# Mutating an antibody Fv against a DUF7674 family protein

The target was a DUF7674 family protein from *Lactococcus taiwanensis*.

Target sequence: MINYDNANYVLINKFPKMREIYLEDEDYYEDLPYLFYESEFTPYIMKLIDTNSITQLKEVFEFIEKLLEMGDERLRTLVGVSVVESLFFENKFMENFEELSKLMGKHTLMEFHQCTDFKNRIENEQKK

Starting Fv, with heavy (HC) and light (LC) chains each numbered sequentially: VH: QVQLVQSGAEVQKPGASVKVSCKASGYTFTYYFINWVRQATGQGLEWMGWMILDDGATGYAQKFQGRVTLTRNTSISTAYMELTSLRSEDTAVYYCATPDSERLIRLQPFDYWGQGTLVTVSS VL: DIQLTQSPSSLSASVGDSVTITCRASQGIGIFLAWYQQRPGKVPEVLIYAASLLQSGVPSRFSGSGSGTDFTLTISSLQPEDVATYYCQKKSVSLQTFGQGTRLEIK

Here is the predicted structure of the unmutated complex.
């Protein structure tokens, strides 16, 4: 079962680098999945982009899609806010979005589309 | 119109605990990341932690880890901050504050602030 | 944790002056910085978000710029009501950080 309560363990069981980081400060991360996903998983993804690690990026986006498709609502919120929104504001990520989107499932693509729609609404209200 | 209304001033002794409430109105409660910020007299703003009111997820500044607990009661649209093992250095005004929306948090400032709750810790 | 250092810690200027306050982050934070004004005895109020976007209702004499590690808040044509302490804030999903503040007074 994939849900918010086991979000950290699902992540560290899938990615050995994440397990290494988690175990270095387990007490801190244990009850703070938003912190762990934003501060450690998102930078891990950006590192894979920097090193052009396509196979590992494919595994990452398959994992993200699985969380969004099969997770509970609390887990979908965690992923959308801590990972997708964080990546949306990374210039290097968005500069490569056309190619990266080919690795994404439809639930992941929907989350990025929602970020764009929301940003456009804010910018239109700013113009008055 | 969003309003955040906080509980009244508190006086506590060292070693005690305090629990401050923050009631939200004029808005859908479940969308908010309620943040807690304190300010000692004549000092700057210090972020303590946040909670997502929909699901109760929390984050804490490392300085306050283990001493602060954030809770909520969604039926009355109220968030709570409890600080334990109080010291004189905890004397401050405590604010709740929130962005306007839960999406694109990194772009959104704290649009709405409670009026503040003075907590005085005296021996 | 990312630290924000504001400069100067305090300043005094005359009505009509242009003043600049800086905020330096210990690591790159993109454009995810907000500026707040706290007038004496009042709660903080937002001026600028996303480094450079003016909050609705804020006078156009306030402007923000910068990205990465170096950010500025500029007040052109200083007014008497601008007496306040100004704070920068790093915006993040899980962790927030305020600068130590800059106190502005009118000569």
């Amino acid at each position: 079962m994939i849900n918010y309560d086991n979000a950290n363990y699902v992540l560290i069981n899938k990615f050995p680098k994440m397990r290494e980081i988690y175990l270095e400060d387990e007490d801190y991360y244990e009850d703070l999945p938003y912190l762990f996903y934003e501060s450690e998983f998102t930078p891990y993804i950006m590192k894979l982009i920097d090193t052009n690690s396509i196979t590992q990026l494919k595994e990452v986006f398959e994992f993200i899609e699985k969380l969004l498709e099969m997770g509970d609502e609390r887990l979908r919120t965690l992923v959308g806010v801590s990972v997708v929104e964080s990546l949306f504001f990374e210039n290097k990520f968005m500069e490569n979005f056309e190619e990266l989107s080919k690795l994404m499932g439809k639930h992941t693509l929907m989350e990025f589309h929602q970020c764009t729609d929301f940003k456009n609404r804010i910018e239109n209200e700013q113009k008055k | 119109q969003v309003q955040l209304v906080q509980s009244g001033a508190e006086v506590q002794k060292p070693g005690a605990s305090v629990k401050v409430s923050c009631k939200a109105s004029g808005y859908t409660f479940t969308y908010y990341f309620i943040n807690w910020v304190r300010q000692a007299t004549g000092q700057g703003l210090e972020w303590m932690g946040w909670m997502i009111l929909d699901d109760g997820a929390t984050g804490y500044a490392q300085k306050f880890q283990g001493r602060v607990t954030l809770t909520r009661n969604t039926s009355i649209s109220t968030a709570y901050m409890e600080l334990t093992s109080l010291r004189s250095e905890d004397t401050a005004v405590y604010y709740c504050a929130t962005p306007d929306s839960e999406r694109l948090i990194r772009l959104q400032p704290f649009d709405y602030w409670g009026q503040g709750t003075l907590v005085t810790v005296s021996s | 944790d990312i630290q924000l250092t504001q400069s100067p810690s305090s300043l005094s200027a005359s009505v009509g002056d242009s003043v600049t306050i800086t905020c330096r982050a210990s690591q790159g934070i993109g454009i995810f910085l907000a500026w707040y004004q706290q007038r004496p005895g009042k709660v903080p109020e937002v001026l600028i978000y996303a480094a450079s976007l003016l909050q609705s209702g804020v006078p156009s004499r306030f402007s923000g710029s910068g990205s990465g590690t170096d950010f500025t808040l500029t007040i052109s044509s200083l007014q008497p009501e601008d007496v306040a302490t100004y704070y920068c804030q790093k915006k993040s999903v899980s962790l927030q950080t305020f600068g130590q503040g800059t106190r502005l007074e009118i000569k």

All structures and binding effects were computed, not measured, and may be mistaken.

## Trial 1: HC p.Asp55Pro

With HC p.Asp55Pro, the Fv was expected to bind about as well as the starting design, which remained the current lead. In CDR-H2, proline still rested against target Arg74 but lost the aspartate's salt bridge and backbone hydrogen bond to it. The backbone bond from HC Ile105 to target Glu85 also disappeared, so these polar links appeared dispensable.

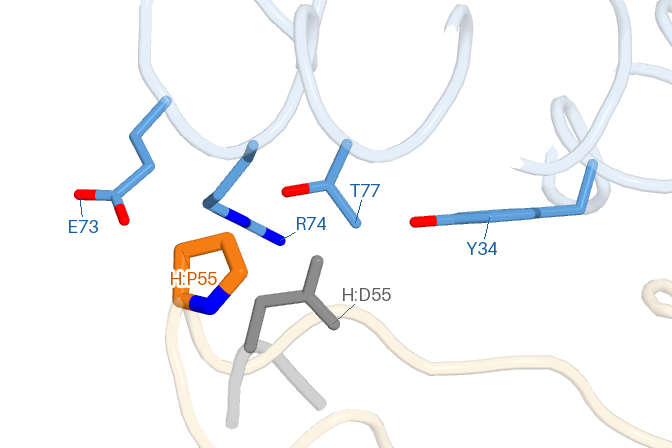
HC p.Asp55Pro, with the old side chain gray, the new one orange, and target Tyr34, Glu73, Arg74 and Thr77 blue. The close-ups each come from a single predicted structure, whose polar contacts are dashed; only those that persist from model to model count as bonds in the text.

## Trial 2: LC p.Ser56Thr + LC p.Ser94Met

LC p.Ser56Thr + LC p.Ser94Met was expected to give a weaker binder and was dropped. LC Ser56 had no stable contact, whereas LC Ser94 in CDR-L3 had touched target Leu35 and hydrogen-bonded to Glu38. The variant could not be placed reliably, so loss of the Ser94 hydroxyl was only a plausible cause.

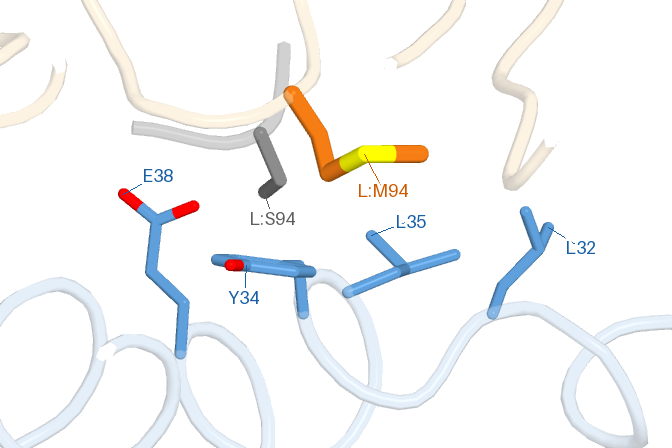
LC p.Ser94Met beside target Leu32, Tyr34, Leu35 and Glu38.

## Trial 3: HC p.Gly59Val + LC p.Leu95Phe

A weaker binder was also expected from HC p.Gly59Val + LC p.Leu95Phe, and neither was kept. HC Gly59 had grazed target Leu32, and LC Leu95 had leaned on target Leu35. Added bulk might have crowded this patch, but no dependable complex emerged to show it.

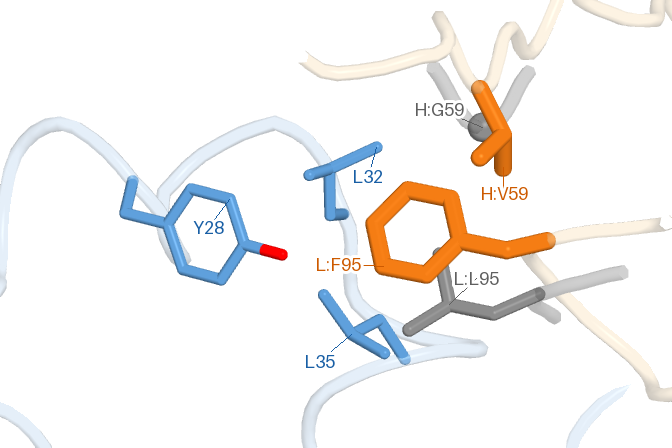
LC p.Leu95Phe and HC p.Gly59Val near target Tyr28, Leu32 and Leu35.

## Trial 4: HC p.Ile52Gln

HC p.Ile52Gln left expected binding about unchanged and was not adopted. The CDR-H2 isoleucine had packed against target Tyr34, while the more polar glutamine only brushed Tyr34 and Thr77. Close hydrophobic contact here seemed to matter little.

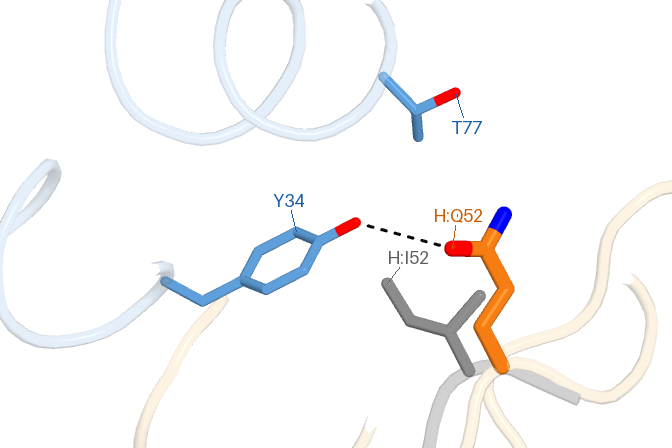
HC p.Ile52Gln beside target Tyr34 and Thr77.

## Trial 5: HC p.Trp50Tyr + LC p.Tyr49Asn

The HC p.Trp50Tyr + LC p.Tyr49Asn variant was expected to be a weaker binder and was set aside. HC Trp50 in CDR-H2 had lain against target Tyr34, and framework LC Tyr49 had hydrogen-bonded to target Gln126. The smaller replacements might have fallen short of these partners, although the binding geometry was uncertain.

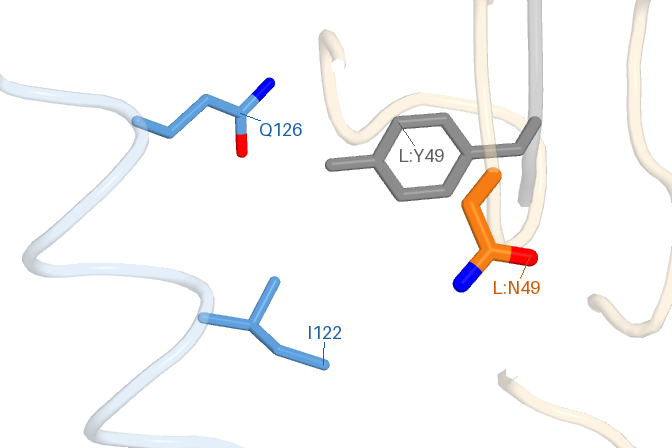
LC p.Tyr49Asn near target Ile122 and Gln126.

## Trial 6: HC p.Ile105Leu + LC p.Leu53Tyr

HC p.Ile105Leu + LC p.Leu53Tyr was expected to yield a stronger binder, which became the current lead. In CDR-H3, HC Leu105 kept the backbone hydrogen bond to target Glu85. In CDR-L2, LC Leu53 had lacked a steady partner, but tyrosine reached target Ile122 and Gln126. The ring's extra reach offered a plausible explanation, though neither mutation was tested alone.

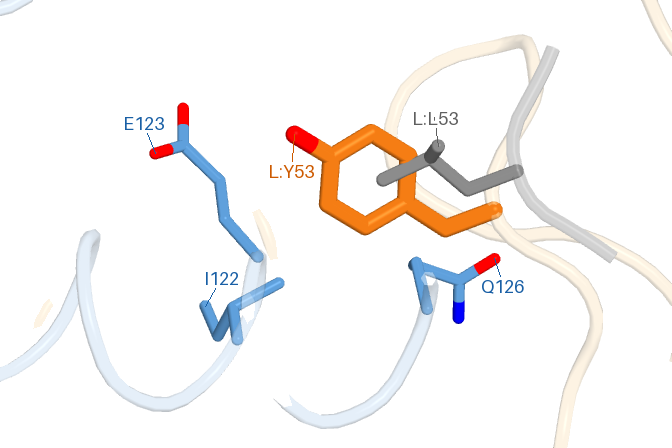
LC p.Leu53Tyr beside target Ile122, Glu123 and Gln126.

## Trial 7: LC p.Ser94Phe

LC p.Ser94Phe was expected to make a much weaker binder than the current lead and was discarded. Serine had nestled against target Tyr34 and Leu35, bonding to Glu38 through its backbone and hydroxyl. No reliable pose was found, but a bulky ring without a hydroxyl probably suited this site poorly.

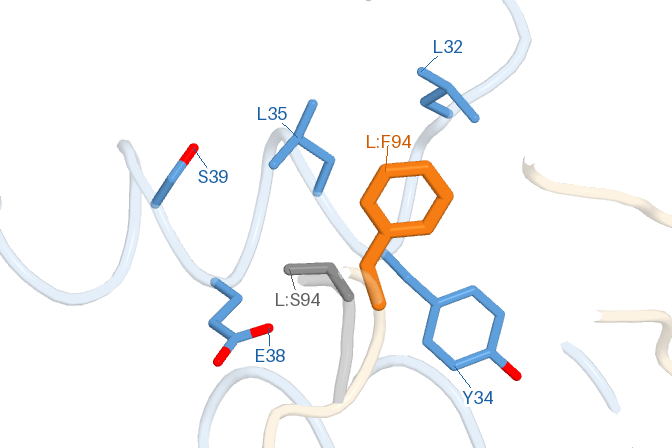
LC p.Ser94Phe among target Tyr34, Leu35, Glu38 and Ser39.

## Trial 8: HC p.Thr58Trp

With HC p.Thr58Trp, the design was expected to be a much stronger binder and became the current lead. Direct contacts did not explain this, since either side chain only skimmed target Asp31 and Leu32.

Elsewhere, HC Tyr60 gained packing and a backbone hydrogen bond with target Tyr28, and the HC Asp55 backbone bonded to target Arg74. LC Tyr53 and LC Leu95 lost their packing against target Ile122 and Leu35, respectively. Tryptophan may have acted indirectly, changing how CDR-H2 and the adjoining framework met the target.

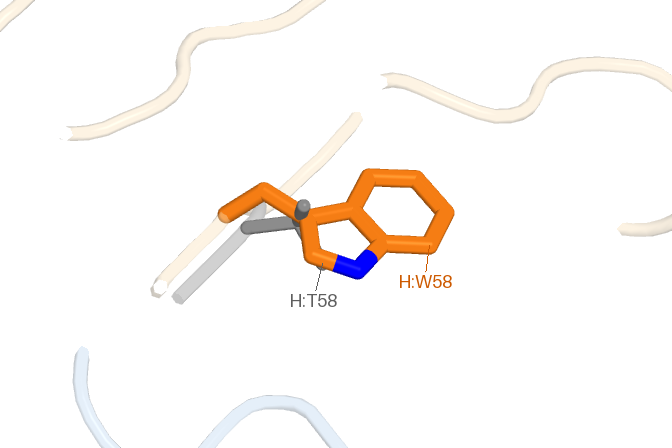
HC p.Thr58Trp, with no target residue close enough to draw.

## Trial 9: HC p.Arg103His + LC p.Ser94Arg

A much weaker binder was expected from HC p.Arg103His + LC p.Ser94Arg, so the current lead stood. HC Arg103 in CDR-H3 had formed salt bridges with target Glu85 and Glu111 and lain against Phe118. Histidine, shorter and mostly neutral, was unlikely to replace those bridges. LC Arg94 might have been too large despite a charge complementary to target Glu38. Without a trustworthy pose, both explanations remained inferences.

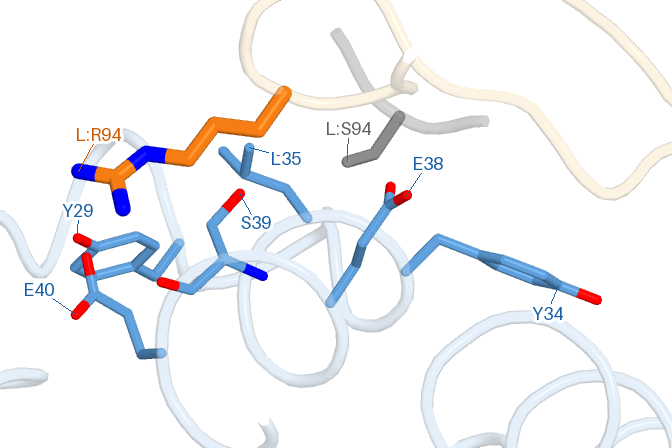
LC p.Ser94Arg, overlaid on the earlier design's pose, near target Tyr34, Leu35, Glu38 and Glu40.

## Trial 10: HC p.Leu107Ile + LC p.Val93Pro

HC p.Leu107Ile + LC p.Val93Pro was expected to produce a weaker binder and was not retained. HC Ile107 preserved the contact with target Phe89. LC Pro93 still touched target Val81 but traded Tyr34 packing for Glu38 packing and, having no amide hydrogen, lost the backbone bond to Glu38. HC Arg106 also lost its bond to the target Val81 backbone.

New hydrogen bonds from HC Leu105, LC Tyr53 and LC Ser92 to target Glu85, Glu123 and Glu38, respectively, apparently did not compensate.

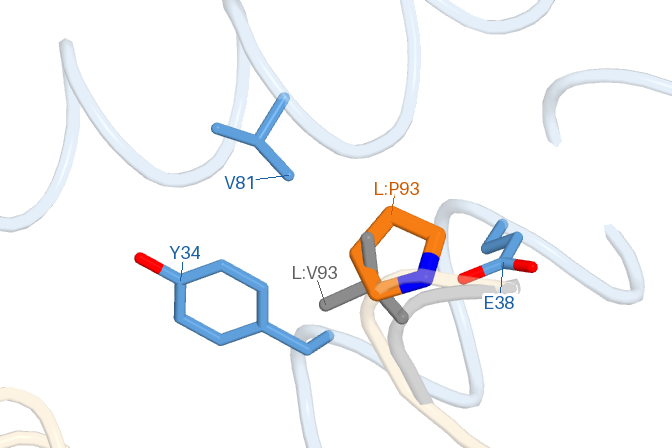
LC p.Val93Pro beside target Tyr34, Glu38 and Val81.

## Trial 11: HC p.Trp58Thr + LC p.Val93Pro

Combining HC p.Trp58Thr + LC p.Val93Pro was expected to give a much weaker binder, and the pair was dropped. It undid trial 8 and removed the LC valine that had touched target Tyr34 and Val81 and bonded to Glu38. Both changes could have contributed, but the modelled complex was too uncertain to interpret.

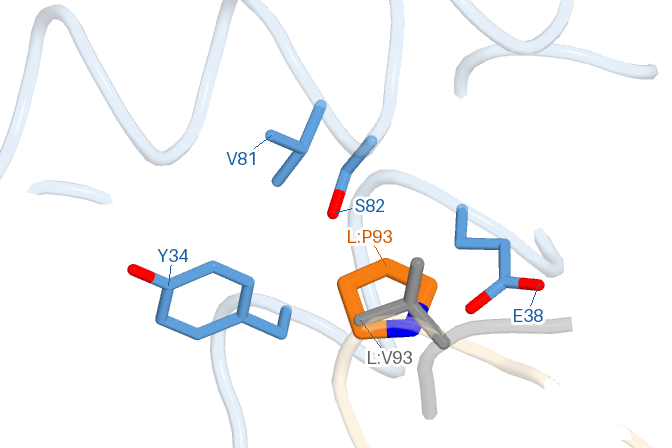
LC p.Val93Pro near target Tyr34, Glu38, Val81 and Ser82.

## Trial 12: HC p.Leu104Arg + HC p.Leu107Tyr

The HC p.Leu104Arg + HC p.Leu107Tyr variant was expected to be a weaker binder and was not kept. HC Leu104 had sat among target Glu85, Phe88, Phe89, Cys115, Phe118 and Lys119. Arginine formed a salt bridge with Glu85 but lost the backbone bond to it, along with packing against Phe88, Phe89 and Lys119. Neighboring HC Arg103 lost its Glu85 bridge and Phe118 contact.

HC Tyr107 kept target Phe89 and added Phe118 and Ile122. This and gains elsewhere seemingly could not offset placing a charge in a largely hydrophobic pocket.

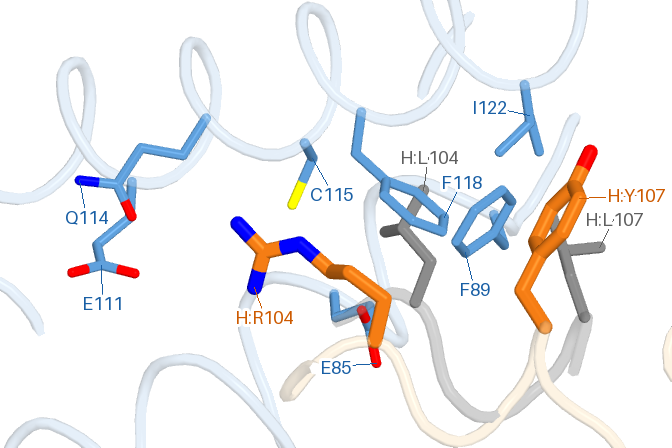
HC p.Leu104Arg and HC p.Leu107Tyr among target Glu85, Phe89, Cys115, Phe118 and Ile122.

## Trial 13: LC p.Phe32Tyr + LC p.Leu95Phe

LC p.Phe32Tyr + LC p.Leu95Phe was expected to make a much weaker binder, leaving the current lead in place. LC Tyr32 in CDR-L1 still met target Phe89, while LC Phe95 kept faint contact with target Leu35 and Glu38 but not Tyr28. HC Asp55 even gained a salt bridge to target Arg74, and LC Tyr53 a hydrogen bond to target Glu123. These contacts did not account for the decline.

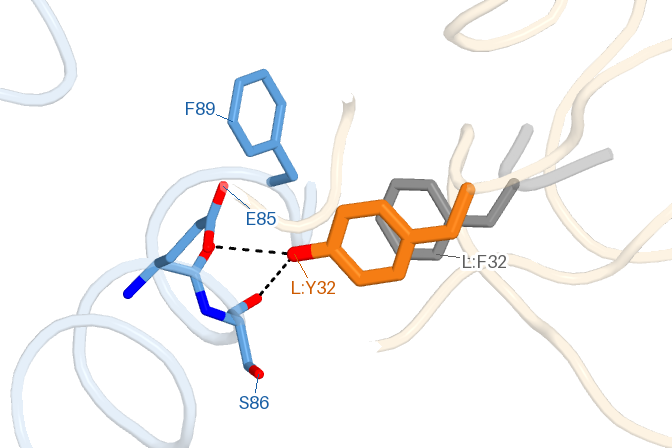
LC p.Phe32Tyr beside target Glu85, Ser86 and Phe89.

## Trial 14: LC p.Tyr53Leu + LC p.Leu54Arg

After LC p.Tyr53Leu + LC p.Leu54Arg, the Fv was expected to be a comparable binder, and the current lead stayed. Packing from LC position 53 onto target Gln126 faded to a glancing touch, while LC position 54 remained marginal. Either the tyrosine mattered little by this stage or the arginine masked its loss.

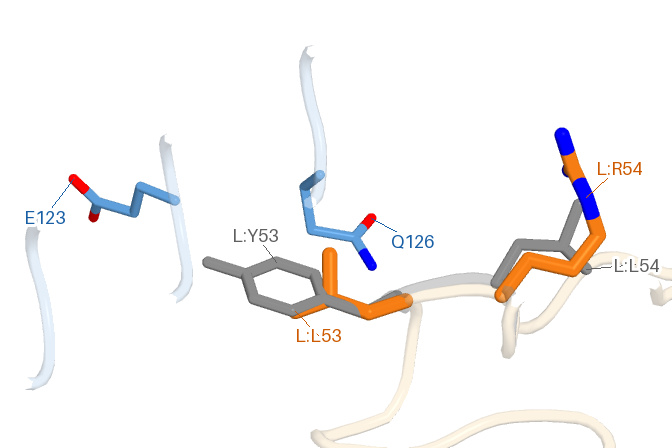
LC p.Tyr53Leu and LC p.Leu54Arg near target Glu123 and Gln126.

## Trial 15: HC p.Asp54Asn + LC p.Gly30Asn

HC p.Asp54Asn + LC p.Gly30Asn was expected to give a stronger binder and was carried forward as the current lead. HC position 54 in CDR-H2 had no lasting target contact before or after. In CDR-L1, asparagine hydrogen-bonded to the backbone of target Phe89, where glycine had made no steady contact. That bond plausibly helped, although removing a negative charge against this acidic target could also have contributed.

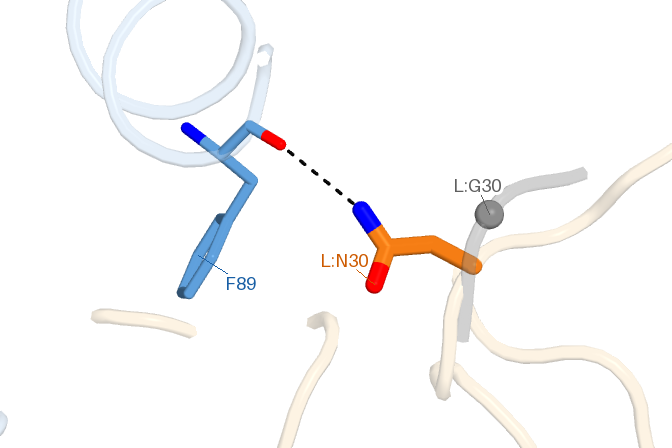
LC p.Gly30Asn beside target Phe89.

## Trial 16: LC p.Phe32Tyr

On its own, LC p.Phe32Tyr was expected to yield a weaker binder and was discarded. The ring still rested on target Phe89, but HC Arg103 lost a hydrogen bond to target Gln114, and HC Leu104 lost contact with target Ile122. The added hydroxyl may have disturbed the fit near CDR-H3, and may also have contributed in trial 13.

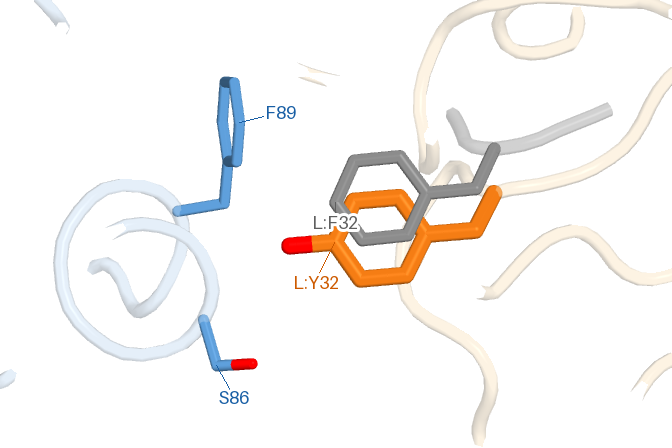
LC p.Phe32Tyr beside target Ser86 and Phe89.

## The final design

The best design came from trial 15 and was expected to be a much stronger binder than the start. It carried HC p.Asp54Asn + HC p.Thr58Trp + HC p.Ile105Leu + LC p.Gly30Asn + LC p.Leu53Tyr.

Final sequence: VH: QVQLVQSGAEVQKPGASVKVSCKASGYTFTYYFINWVRQATGQGLEWMGWMILNDGAWGYAQKFQGRVTLTRNTSISTAYMELTSLRSEDTAVYYCATPDSERLLRLQPFDYWGQGTLVTVSS VL: DIQLTQSPSSLSASVGDSVTITCRASQGINIFLAWYQQRPGKVPEVLIYAASYLQSGVPSRFSGSGSGTDFTLTISSLQPEDVATYYCQKKSVSLQTFGQGTRLEIK

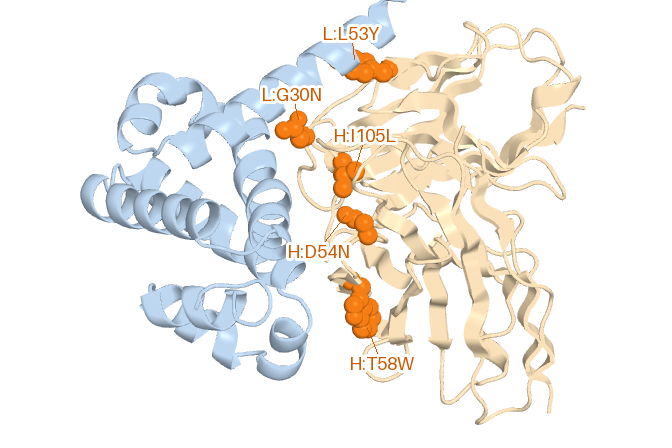
The final complex, with the target pale blue, the binder pale orange, and side chains differing from the start as orange spheres.

## What this target wanted

The predictions favored a CDR-H3 combining positive charge with aliphatic packing. HC Arg103 paired with target Glu85 and Glu111, and HC Arg106 with target Glu38 and Glu85. HC Leu104 occupied the pocket around target Phe89, Cys115 and Phe118, while HC Leu107 and LC Phe32 gave Phe89 nonpolar partners.

Around target Tyr34 and Glu38, they favored aromatic HC Trp50, nonpolar LC Val93 and small, hydrogen-bonding LC Ser94. HC Trp58 gave the only gain traced to a single mutation, apparently indirectly. LC Asn30 and LC Tyr53 added peripheral contacts, but their individual value remained unresolved.

The predictions argued against bulk at LC position 94 and tyrosine at LC position 32. On evidence from paired mutations only, they also disfavored LC Pro93, LC Phe95, arginine at HC position 104, and replacing HC Trp50 or HC Arg103.